# Editing an antibody Fv against glycine cleavage system protein H

The target was glycine cleavage system protein H from Enterobacterales.

Target sequence: MKTKVMKFTPYFEWVNHYYQAQYRVGITEFAQQTLGEIVYLELPQPGSLVKKDEPCGFVESRKSVVDILAPLSGVIVAENRSLIMNPKQINQSPYEEGWLFTIETDDTQQWNSLLESEPHLENGRGIQND

Starting Fv, with its heavy chain (HC) and light chain (LC) each numbered sequentially: VH: EVQLVESGGGLVKPGGSLRLSCAASGYNIDDYSTHWVRQAPGKGLEWIGYIDAKYDDDHYNEKFKTRFTISVDKAKNSAYLQMNSLRAEDTAVYYCTRLKGTGKGFDYWGQGTLVTVSS VL: DIQMTQSPSSLSASVGDRVTITCRASEDINTKLAWYQQKPGKVPKLLIYDASSLQTGVPSRFSGTGSGTDYTLTISSLQPEDVATYFCQQDLTPPPTFGQGTKLEIK

Folding the sequences together gives this model.
């Protein structure tokens, strides 16, 4: 089995190619650790159009509410409904069971423009990628 | 014209191995995912797995994952199904087919190649 | 895996009849469903994709509808050449899975 390619946004979201023209989206280990326990979320509905870098949902922790920004423009084809009853799956398994939704798009330019490596803090500071 | 042609089927004893080929013409194999589907005599369709060379991506039906491997040769515009540790219940016609996007369906199928596993 | 359940498993109808075949998915498949026709001794042929879109070259008497978990293939006026087994197949989530088939015969 081949390893799936994963890319990132500057907003600590991950994106991987899931199946066909579908891309699966979630938040990174760093993001879930920073937010703390997730207690509520709203995800974009299947059939919705979303636009790259625009808010399409949010996650709420005990500390804060953070927008989810669409990493790609496209159509939402699935959301992770298991998170409705158990949002802390995002904390427990951010890269697997904690996935948020899938976007379907053929726009390879937007996919190619995503970060090749996870943004991270060096000595407590963020690294911006162009 | 789009065409897929399977080959390499035949009679094999239980425990044996066989490699099936799928030669594609009339399109570039990189533009579609290539799927293997089988049909036992008088039975329904059973999906085996796919390979998508464009995204370097594959997935297998869990039933076959340890015994079957799919590969692609872009230079020959062909895909392959390597089958190991064959059993009598693997006797079927094996098809290759293609898919361009979620929900678009398998629009072209090969003629199939028969694999018979018998002692 | 998403299971696809077809109903009925077989049916017999007269030329000119309206025929319906249903397909139920174990989970919401968001219209990512295809229908295939397989005539005896032949390879499967794609009829309908995206639940309701007619494949090029397929007669207009074939139509599909449905959403969520419930989908239907309709033949508006059965013709003798429509004798076949019909399969539904979901393609939203790997692995793609097929229904068990519906065998259609002419009375």
């Amino acid at each position: 089995m081949k390893t799936k390619v994963m890319k990132f946004t500057p907003y600590f979201e991950w994106v991987n190619h899931y199946y066909q023209a579908q891309y699966r989206v979630g938040i990174t280990e760093f993001a879930q650790q920073t937010l703390g326990e997730i207690v509520y979320l709203e995800l974009p509905q299947p059939g919705s159009l979303v636009k790259k870098d625009e808010p399409c949902g949010f996650v709420e922790s005990r500390k804060s509410v953070v927008d989810i920004l669409a990493p790609l423009s496209g159509v939402i084809v699935a959301e992770n409904r298991s998170l409705i009853m158990n949002p802390k799956q995002i904390n427990q398994s951010p890269y697997e069971e904690g996935w948020l939704f899938t976007i379907e798009t053929d726009d390879t330019q937007q996919w190619n423009s995503l970060l090749e490596s996870e943004p991270h803090l060096e000595n407590g500071r963020g690294i911006q990628n162009d | 014209e789009v065409q897929l042609v399977e080959s390499g089927g035949g009679l094999v004893k239980p425990g044996g191995s066989l490699r099936l080929s799928c030669a594609a013409s009339g399109y570039n194999i990189d533009d579609y995912s290539t799927h293997w589907v089988r049909q036992a005599p008088g039975k329904g369709l059973e999906w085996i797995g796919y390979i998508d060379a464009k995204y370097d991506d594959d997935h297998y039906n869990e039933k076959f994952k340890t015994r079957f491997t799919i590969s692609v040769d872009k230079a020959k515009n062909s895909a392959y199904l390597q089958m190991n540790s064959l059993r009598a219940e693997d006797t079927a016609v094996y098809y290759c087919t293609r898919l361009k996007g979620t929900g678009k369906g398998f629009d072209y199928w090969g003629q199939g190649t028969l694999v018979t596993v018998s002692s | 895996d998403i299971q696809m359940t077809q109903s009925p498993s077989s049916l017999s109808a007269s030329v000119g009849d309206r025929v319906t075949i249903t397909c139920r998915a174990s989970e919401d498949i968001n219209t990512k469903l295809a229908w295939y026709q397989q005539k005896p001794g032949k390879v499967p042929k794609l009829l309908i994709y995206d639940a309701s879109s007619l494949q090029t070259g397929v007669p207009s008497r074939f139509s599909g509808t449905g959403s969520g978990t419930d989908y239907t293939l309709t033949i508006s006026s059965l013709q003798p050449e429509d004798v076949a087994t019909y399969f539904c197949q979901q393609d939203l989530t790997p692995p793609p899975t097929f229904g068990q088939g519906t065998k259609l015969e002419i009375k």

Nothing was measured in the laboratory, and all structures and outcomes described here are computed predictions.

## 1. LC N30M

Predicted affinity after LC N30M stood above that of the starting design. This CDR-L1 asparagine had formed a hydrogen bond with the backbone of target V77, whereas methionine packed against that residue. A flexible, nonpolar side chain probably suited the exposed valine better. The edit was kept, although HC T102 lost a hydrogen bond to target Q22.

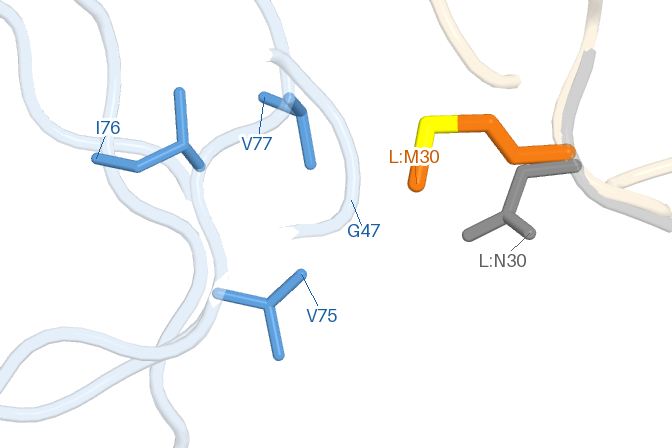
LC N30M with the old binder laid onto the new pose, showing the old side chain in gray, the new one in orange and target G47, V75, I76 and V77 in blue. The close-ups each come from a single predicted structure, whose polar contacts are dashed; the description keeps to bonds found in a majority of the models.

## 2. HC Y55F/L99S

HC Y55F/L99S rendered the binder stickier toward the target in the model. In CDR-H2, the tyrosine had rested against target H17 and hydrogen-bonded to Y23. Phenylalanine, lacking the hydroxyl, nestled against H17, Y23 and W111, an aromatic patch well suited to a nonpolar ring.

In CDR-H3, serine replaced the leucine's packing against target Q20 with a hydrogen bond. LC D91 also gained a bond to Q20, while HC H35 lost one. Either edit could have supplied the benefit, and both were carried forward.

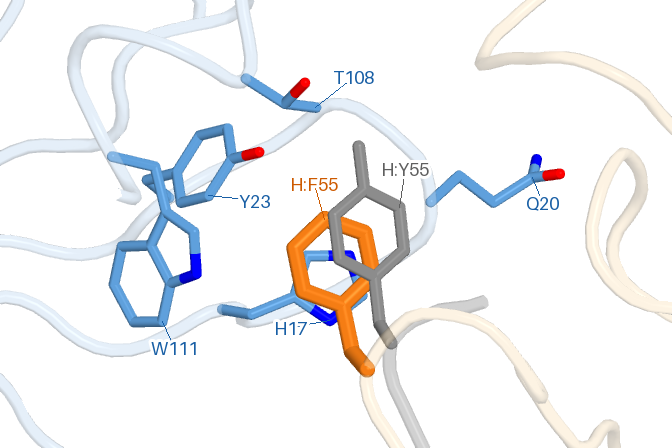
HC Y55F near target H17, Q20, Y23 and W111.

## 3. HC D57T

The HC D57T change was predicted to be neutral for binding. Threonine preserved this CDR-H2 aspartate's hydrogen bond to target H17 and added some packing against it, suggesting that the negative charge was dispensable. The best design so far stayed unchanged.

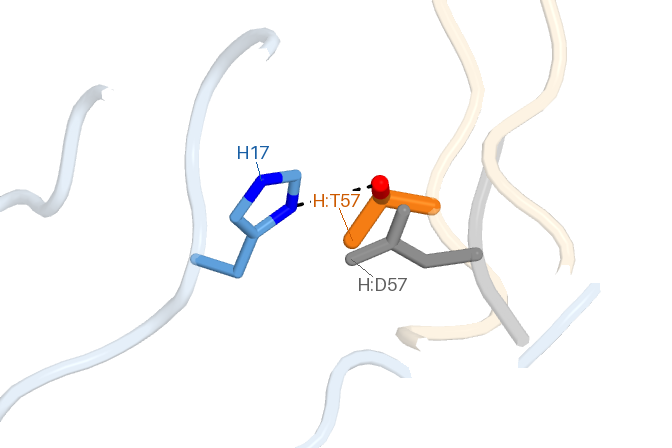
HC D57T beside target H17.

## 4. HC G103R

HC G103R tended to improve computed binding. Neither glycine nor arginine made steady contact with the target from this CDR-H3 position, so direct contacts did not explain the gain. Elsewhere, HC T102 gained packing against target E104 and T105, and HC W47 against Y19, while HC S33 lost its hydrogen bond to Q20. Replacing a flexible glycine may have settled the loop in a useful shape. The edit was retained.

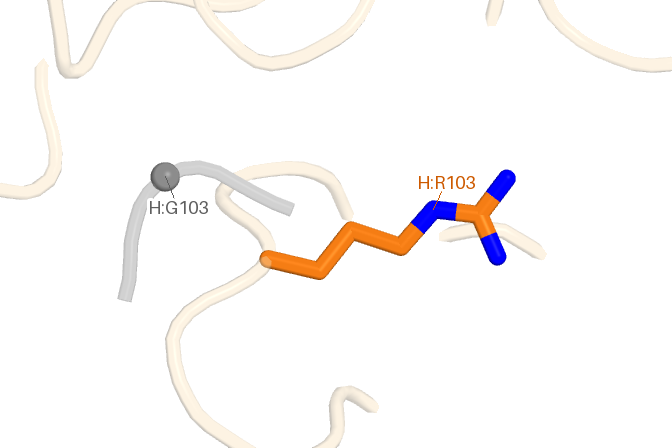
HC G103R with the old binder laid onto the new pose and no target residue close enough to be drawn.

## 5. HC F55L/D56E

After HC F55L/D56E, predicted affinity stood far below that of the best design so far. Leucine still touched target H17 but no longer reached Y23 or W111. Next to it in CDR-H2, the aspartate had packed against target K2 and formed a salt bridge with it, whereas the longer glutamate made only a backbone hydrogen bond. Both the aromatic packing and the charge pairing were lost, so neither edit could be blamed alone. The pair was discarded.

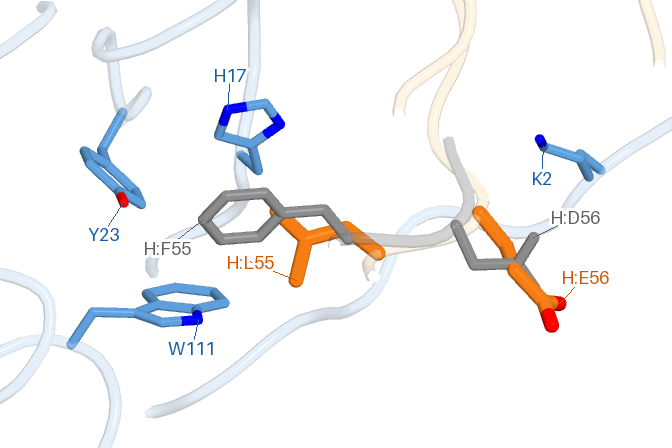
HC F55L/D56E with target K2, H17, Y23 and W111.

## 6. HC T102H

HC T102H left the modelled binder less sticky toward the target. This CDR-H3 threonine had lain along target E104, T105 and D106, hydrogen-bonding to D106 through both backbone and side chain. Histidine packed against A21 and D106 and kept a hydrogen bond to D106, but the backbone bond disappeared, as did the salt bridge from HC K104 to target E104. The larger ring probably disturbed the loop's close fit, and threonine was kept.

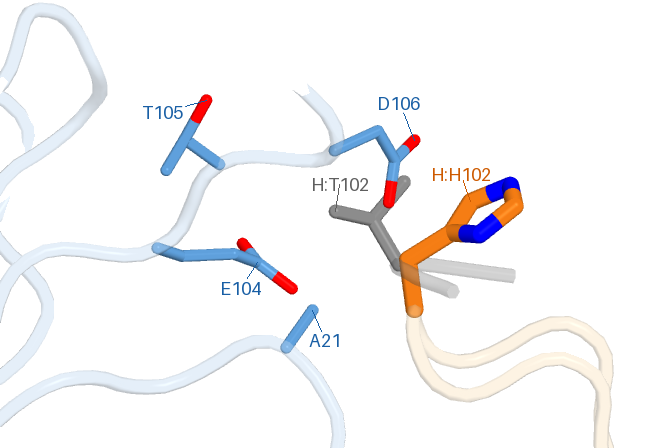
HC T102H among target A21, E104, T105 and D106.

## 7. HC I51Y/D57F

The HC I51Y/D57F change was predicted to hurt binding severely. Both sites lay in CDR-H2. The isoleucine had only grazed target K2, and tyrosine made no steady contact. Phenylalanine exchanged the aspartate's hydrogen bond to target H17 for packing against H17 and Y18.

Nearby, HC F55 lost contact with target Y23 and W111, and HC D58 lost its backbone hydrogen bond to K4. The added bulk may have distorted the loop, though the two contributions could not be separated. Neither edit was kept.

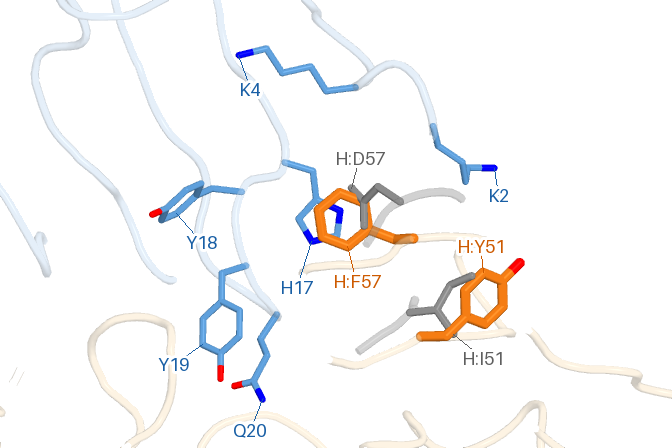
HC I51Y/D57F near target K2, K4, H17, Y18, Y19 and Q20.

## 8. HC D52Y/S99N

HC D52Y/S99N tended to worsen computed binding by a wide margin. The CDR-H2 aspartate had sat against target H17, but tyrosine lay against Q20 instead. In CDR-H3, asparagine also packed against Q20, without the hydrogen bond that serine had made. Two larger side chains may have crowded this glutamine, and a new bond to it from HC S33 did not make up the difference. The pair was rejected.

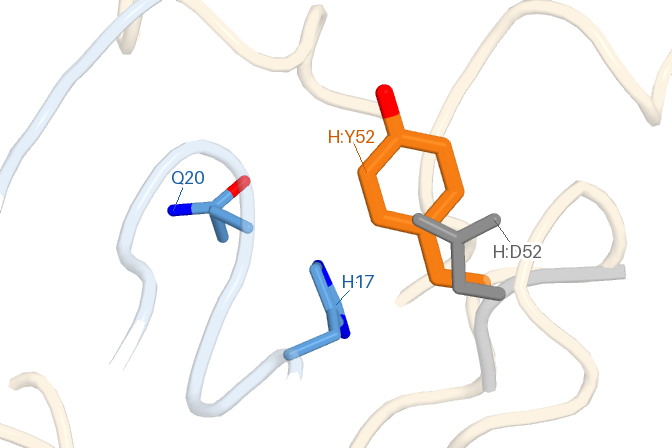
HC D52Y with target H17 and Q20.

## 9. HC T102P

Expected affinity after HC T102P fell below that of the best design so far. Proline packed against target A21 and E104 but, having neither a hydroxyl nor a backbone NH, gave up threonine's hydrogen bonds to D106. HC R103 replaced HC K104 as a salt-bridge partner of target E104. Histidine and proline had both lost the backbone bond to D106, which suggested that threonine held this part of CDR-H3 in register. It stayed in place.

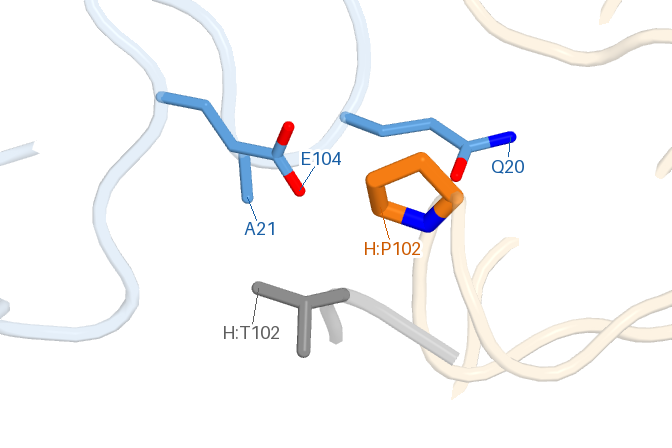
HC T102P near target Q20, A21 and E104, with the old binder laid onto the new pose.

## 10. HC I51V

HC I51V made the binder no more or less sticky toward the target in the prediction. The smaller valine gave up a marginal contact with target K2, and HC H59 gained a hydrogen bond to the backbone of Y18. This position appeared to contribute little directly, and the edit was not adopted.

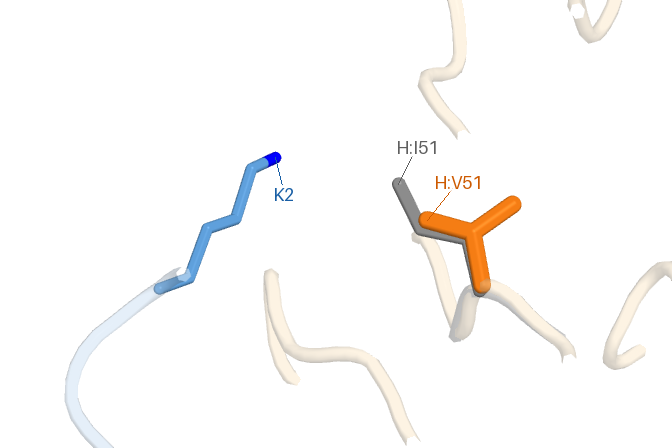
HC I51V near target K2.

## 11. LC L92Y

The LC L92Y change hurt predicted binding badly. This CDR-L3 leucine had packed against target V77 while its backbone hydrogen-bonded to Q22. Tyrosine lost both interactions and lay against target A78 instead. The effects reached the heavy chain, where HC F55 lost contact with target W111 and HC H59 with Y19. The ring was probably too large for the space beside V77 and shifted the pose, so leucine remained.

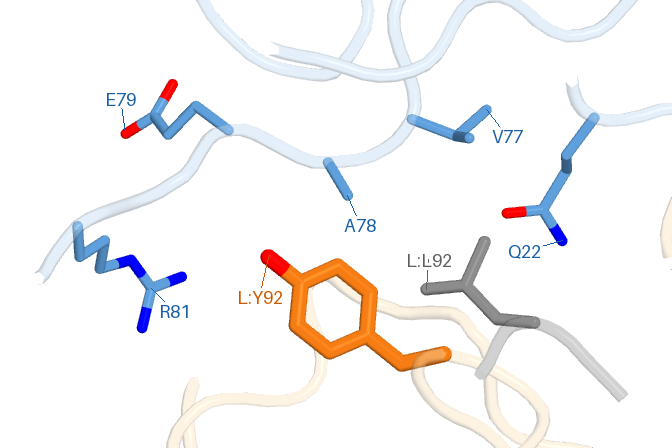
LC L92Y with target Q22, V77, A78, E79 and R81.

## 12. HC S99T/G101E

HC S99T/G101E, a pair of CDR-H3 edits, tended to weaken modelled binding. Threonine only brushed target Q20, losing serine's hydrogen bond despite having a hydroxyl of its own. The glycine had lightly touched target Q20, A21 and D106, while glutamate formed a hydrogen bond between its backbone and that of A21. HC Y50 also lost packing against target Q20, and HC T102 against E104. Extra bulk at either site may have displaced the loop, and the pair was dropped.

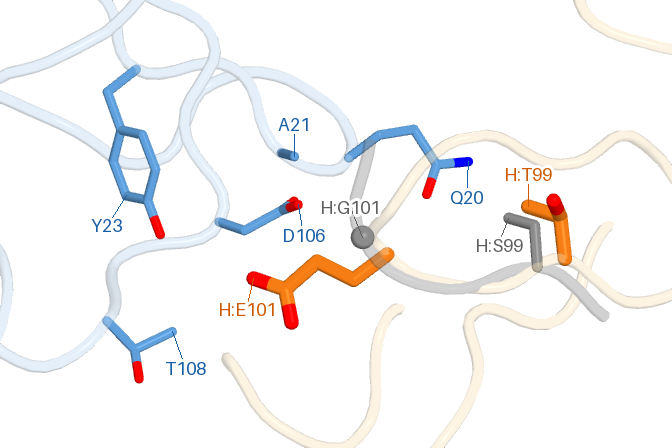
HC S99T/G101E near target Q20, A21, Y23 and D106.

## 13. LC D91L

Computed affinity after LC D91L stood far below that of the best design so far. This CDR-L3 aspartate had hydrogen-bonded to target Y19 and Q20 and packed against Y19. Leucine, similar in shape but nonpolar, made neither bond and scarcely touched Y19. HC S33 and HC H35 formed new bonds to target Q20, but these apparently could not replace the carboxylate's hold on two adjacent residues. Aspartate was retained.

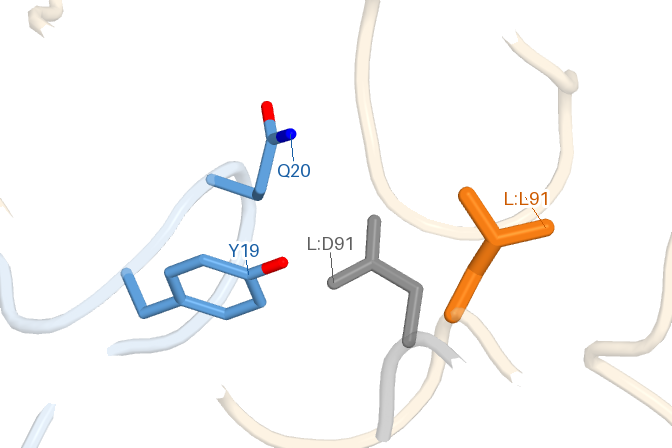
LC D91L beside target Y19 and Q20.

## 14. HC D57L

HC D57L was predicted to render the binder less sticky toward the target. Leucine packed against target H17, Y18 and Y19 but could not hydrogen-bond to H17. As in round 7, HC F55 lost target Y23 and W111, and HC D58 lost its backbone bond to K4. Since threonine had been tolerated, a purely nonpolar side chain seemed a poorer fit here, even when it touched more of the target. The edit was discarded.

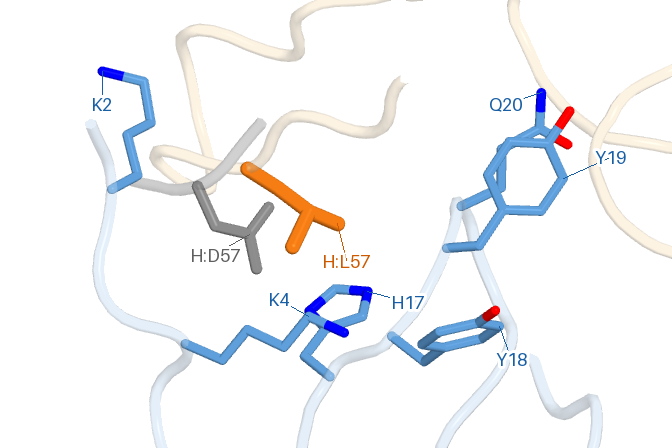
HC D57L near target K2, K4, H17, Y18, Y19 and Q20.

## 15. HC D56Y/G101L

The HC D56Y/G101L change greatly harmed binding in the model. Tyrosine made no steady target contact, forfeiting the aspartate's salt bridge and packing with target K2. Leucine at HC 101 formed the same backbone hydrogen bond to target A21 as glutamate had, and HC T102 again lost packing against E104. Either the missing charge pair or the loss of glycine could have been responsible, and neither edit was carried forward.

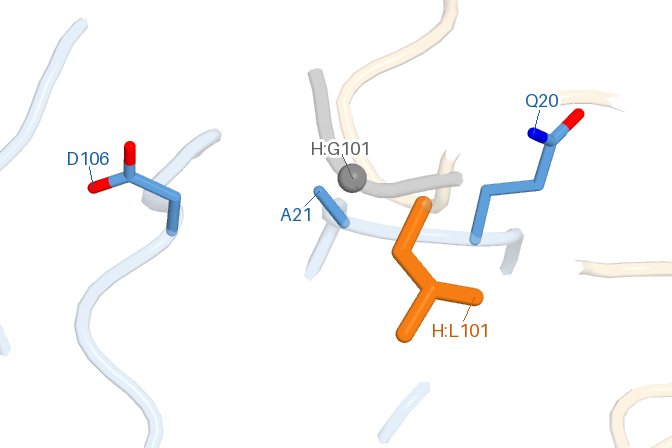
HC G101L with target Q20, A21 and D106.

## 16. LC D91F

LC D91F tended to worsen predicted binding sharply. Phenylalanine made only glancing contact with target Y19 and Q22 and, like leucine, lost the hydrogen bonds to Y19 and Q20. HC W47 also lost packing against target Y19, and HC Y50 against Q20. Two nonpolar replacements of different shape had now fared very poorly, implying that this site needed a polar group. Aspartate was again kept.

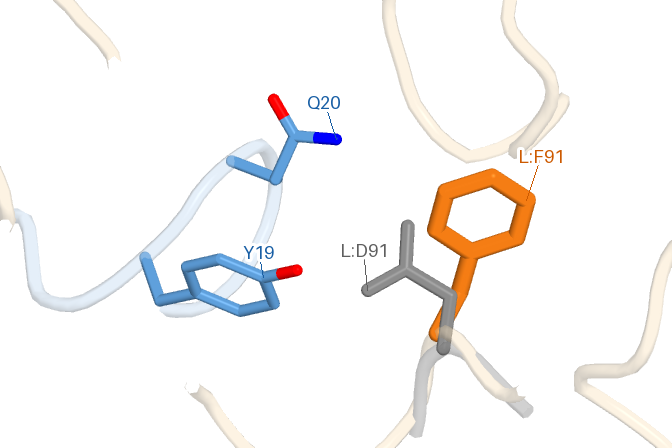
LC D91F beside target Y19 and Q20.

## 17. HC D57Y/LC K32N

Predicted affinity after HC D57Y/LC K32N stood level with that of the best design so far. Tyrosine packed against target H17 instead of hydrogen-bonding to it, and asparagine in CDR-L1 gave up the lysine's salt bridge with target E104. HC F55 also lost its packing against target H17, Y23 and W111.

In exchange, HC H59 bonded to the backbone of target Y18, HC T102 bonded to that of A21, and HC R103 packed against E104. These gains may have offset the losses, but the contacts gave no clear explanation. The pair was not adopted.

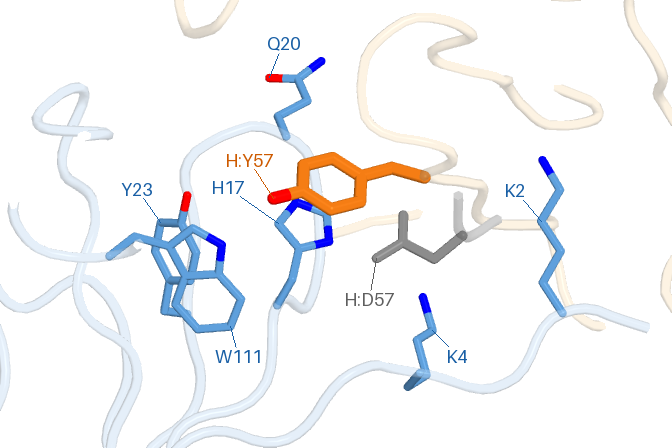
HC D57Y near target K2, K4, H17, Q20, Y23 and W111.

## The final design and the target's preferences

The best design overall came from round 4 and carried LC N30M and HC Y55F/L99S/G103R. It was predicted to bind far better than the starting design, with a confidently modelled interface.

Final sequence: VH: EVQLVESGGGLVKPGGSLRLSCAASGYNIDDYSTHWVRQAPGKGLEWIGYIDAKFDDDHYNEKFKTRFTISVDKAKNSAYLQMNSLRAEDTAVYYCTRSKGTRKGFDYWGQGTLVTVSS VL: DIQMTQSPSSLSASVGDRVTITCRASEDIMTKLAWYQQKPGKVPKLLIYDASSLQTGVPSRFSGTGSGTDYTLTISSLQPEDVATYFCQQDLTPPPTFGQGTKLEIK

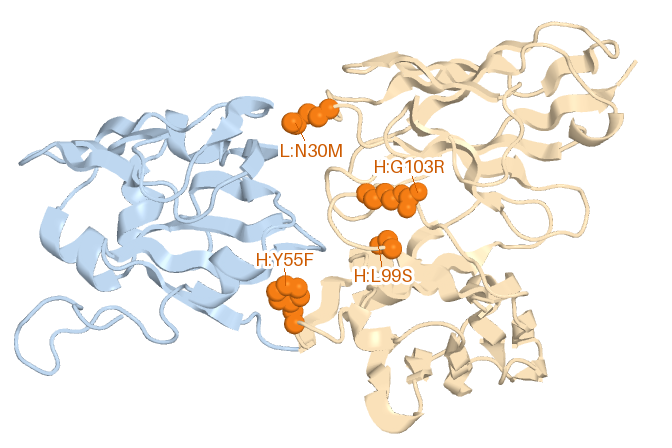
The final complex, with the target in pale blue, the binder in pale orange and the side chains that differ from the start as orange spheres.

The interface centred on target Y19 and Q20, where the predictions favored small polar partners: aspartate at LC 91 and, on the less direct evidence of paired edits, serine at HC 99. HC W47, HC Y50, HC H59 and LC P94 packed around target Y19, although none was varied. Beside target V77, the preferred side chains were aliphatic, with methionine at LC 30 and leucine at LC 92.

Along target E104 to D106, the predictions favored threonine at HC 102, with arginine at HC 103 apparently helping indirectly. Paired edits pointed to glycine at HC 101, aspartate at HC 56 opposite target K2, and phenylalanine at HC 55 against target H17, Y23 and W111, although round 17 suggested that this aromatic packing could be replaced. HC 57 tolerated threonine, and tyrosine in one pairing, but not leucine.

The clearest things to avoid, according to the predictions, were nonpolar side chains at LC 91, a bulky ring at LC 92, and replacements at HC 102 that broke its backbone hydrogen bond to target D106.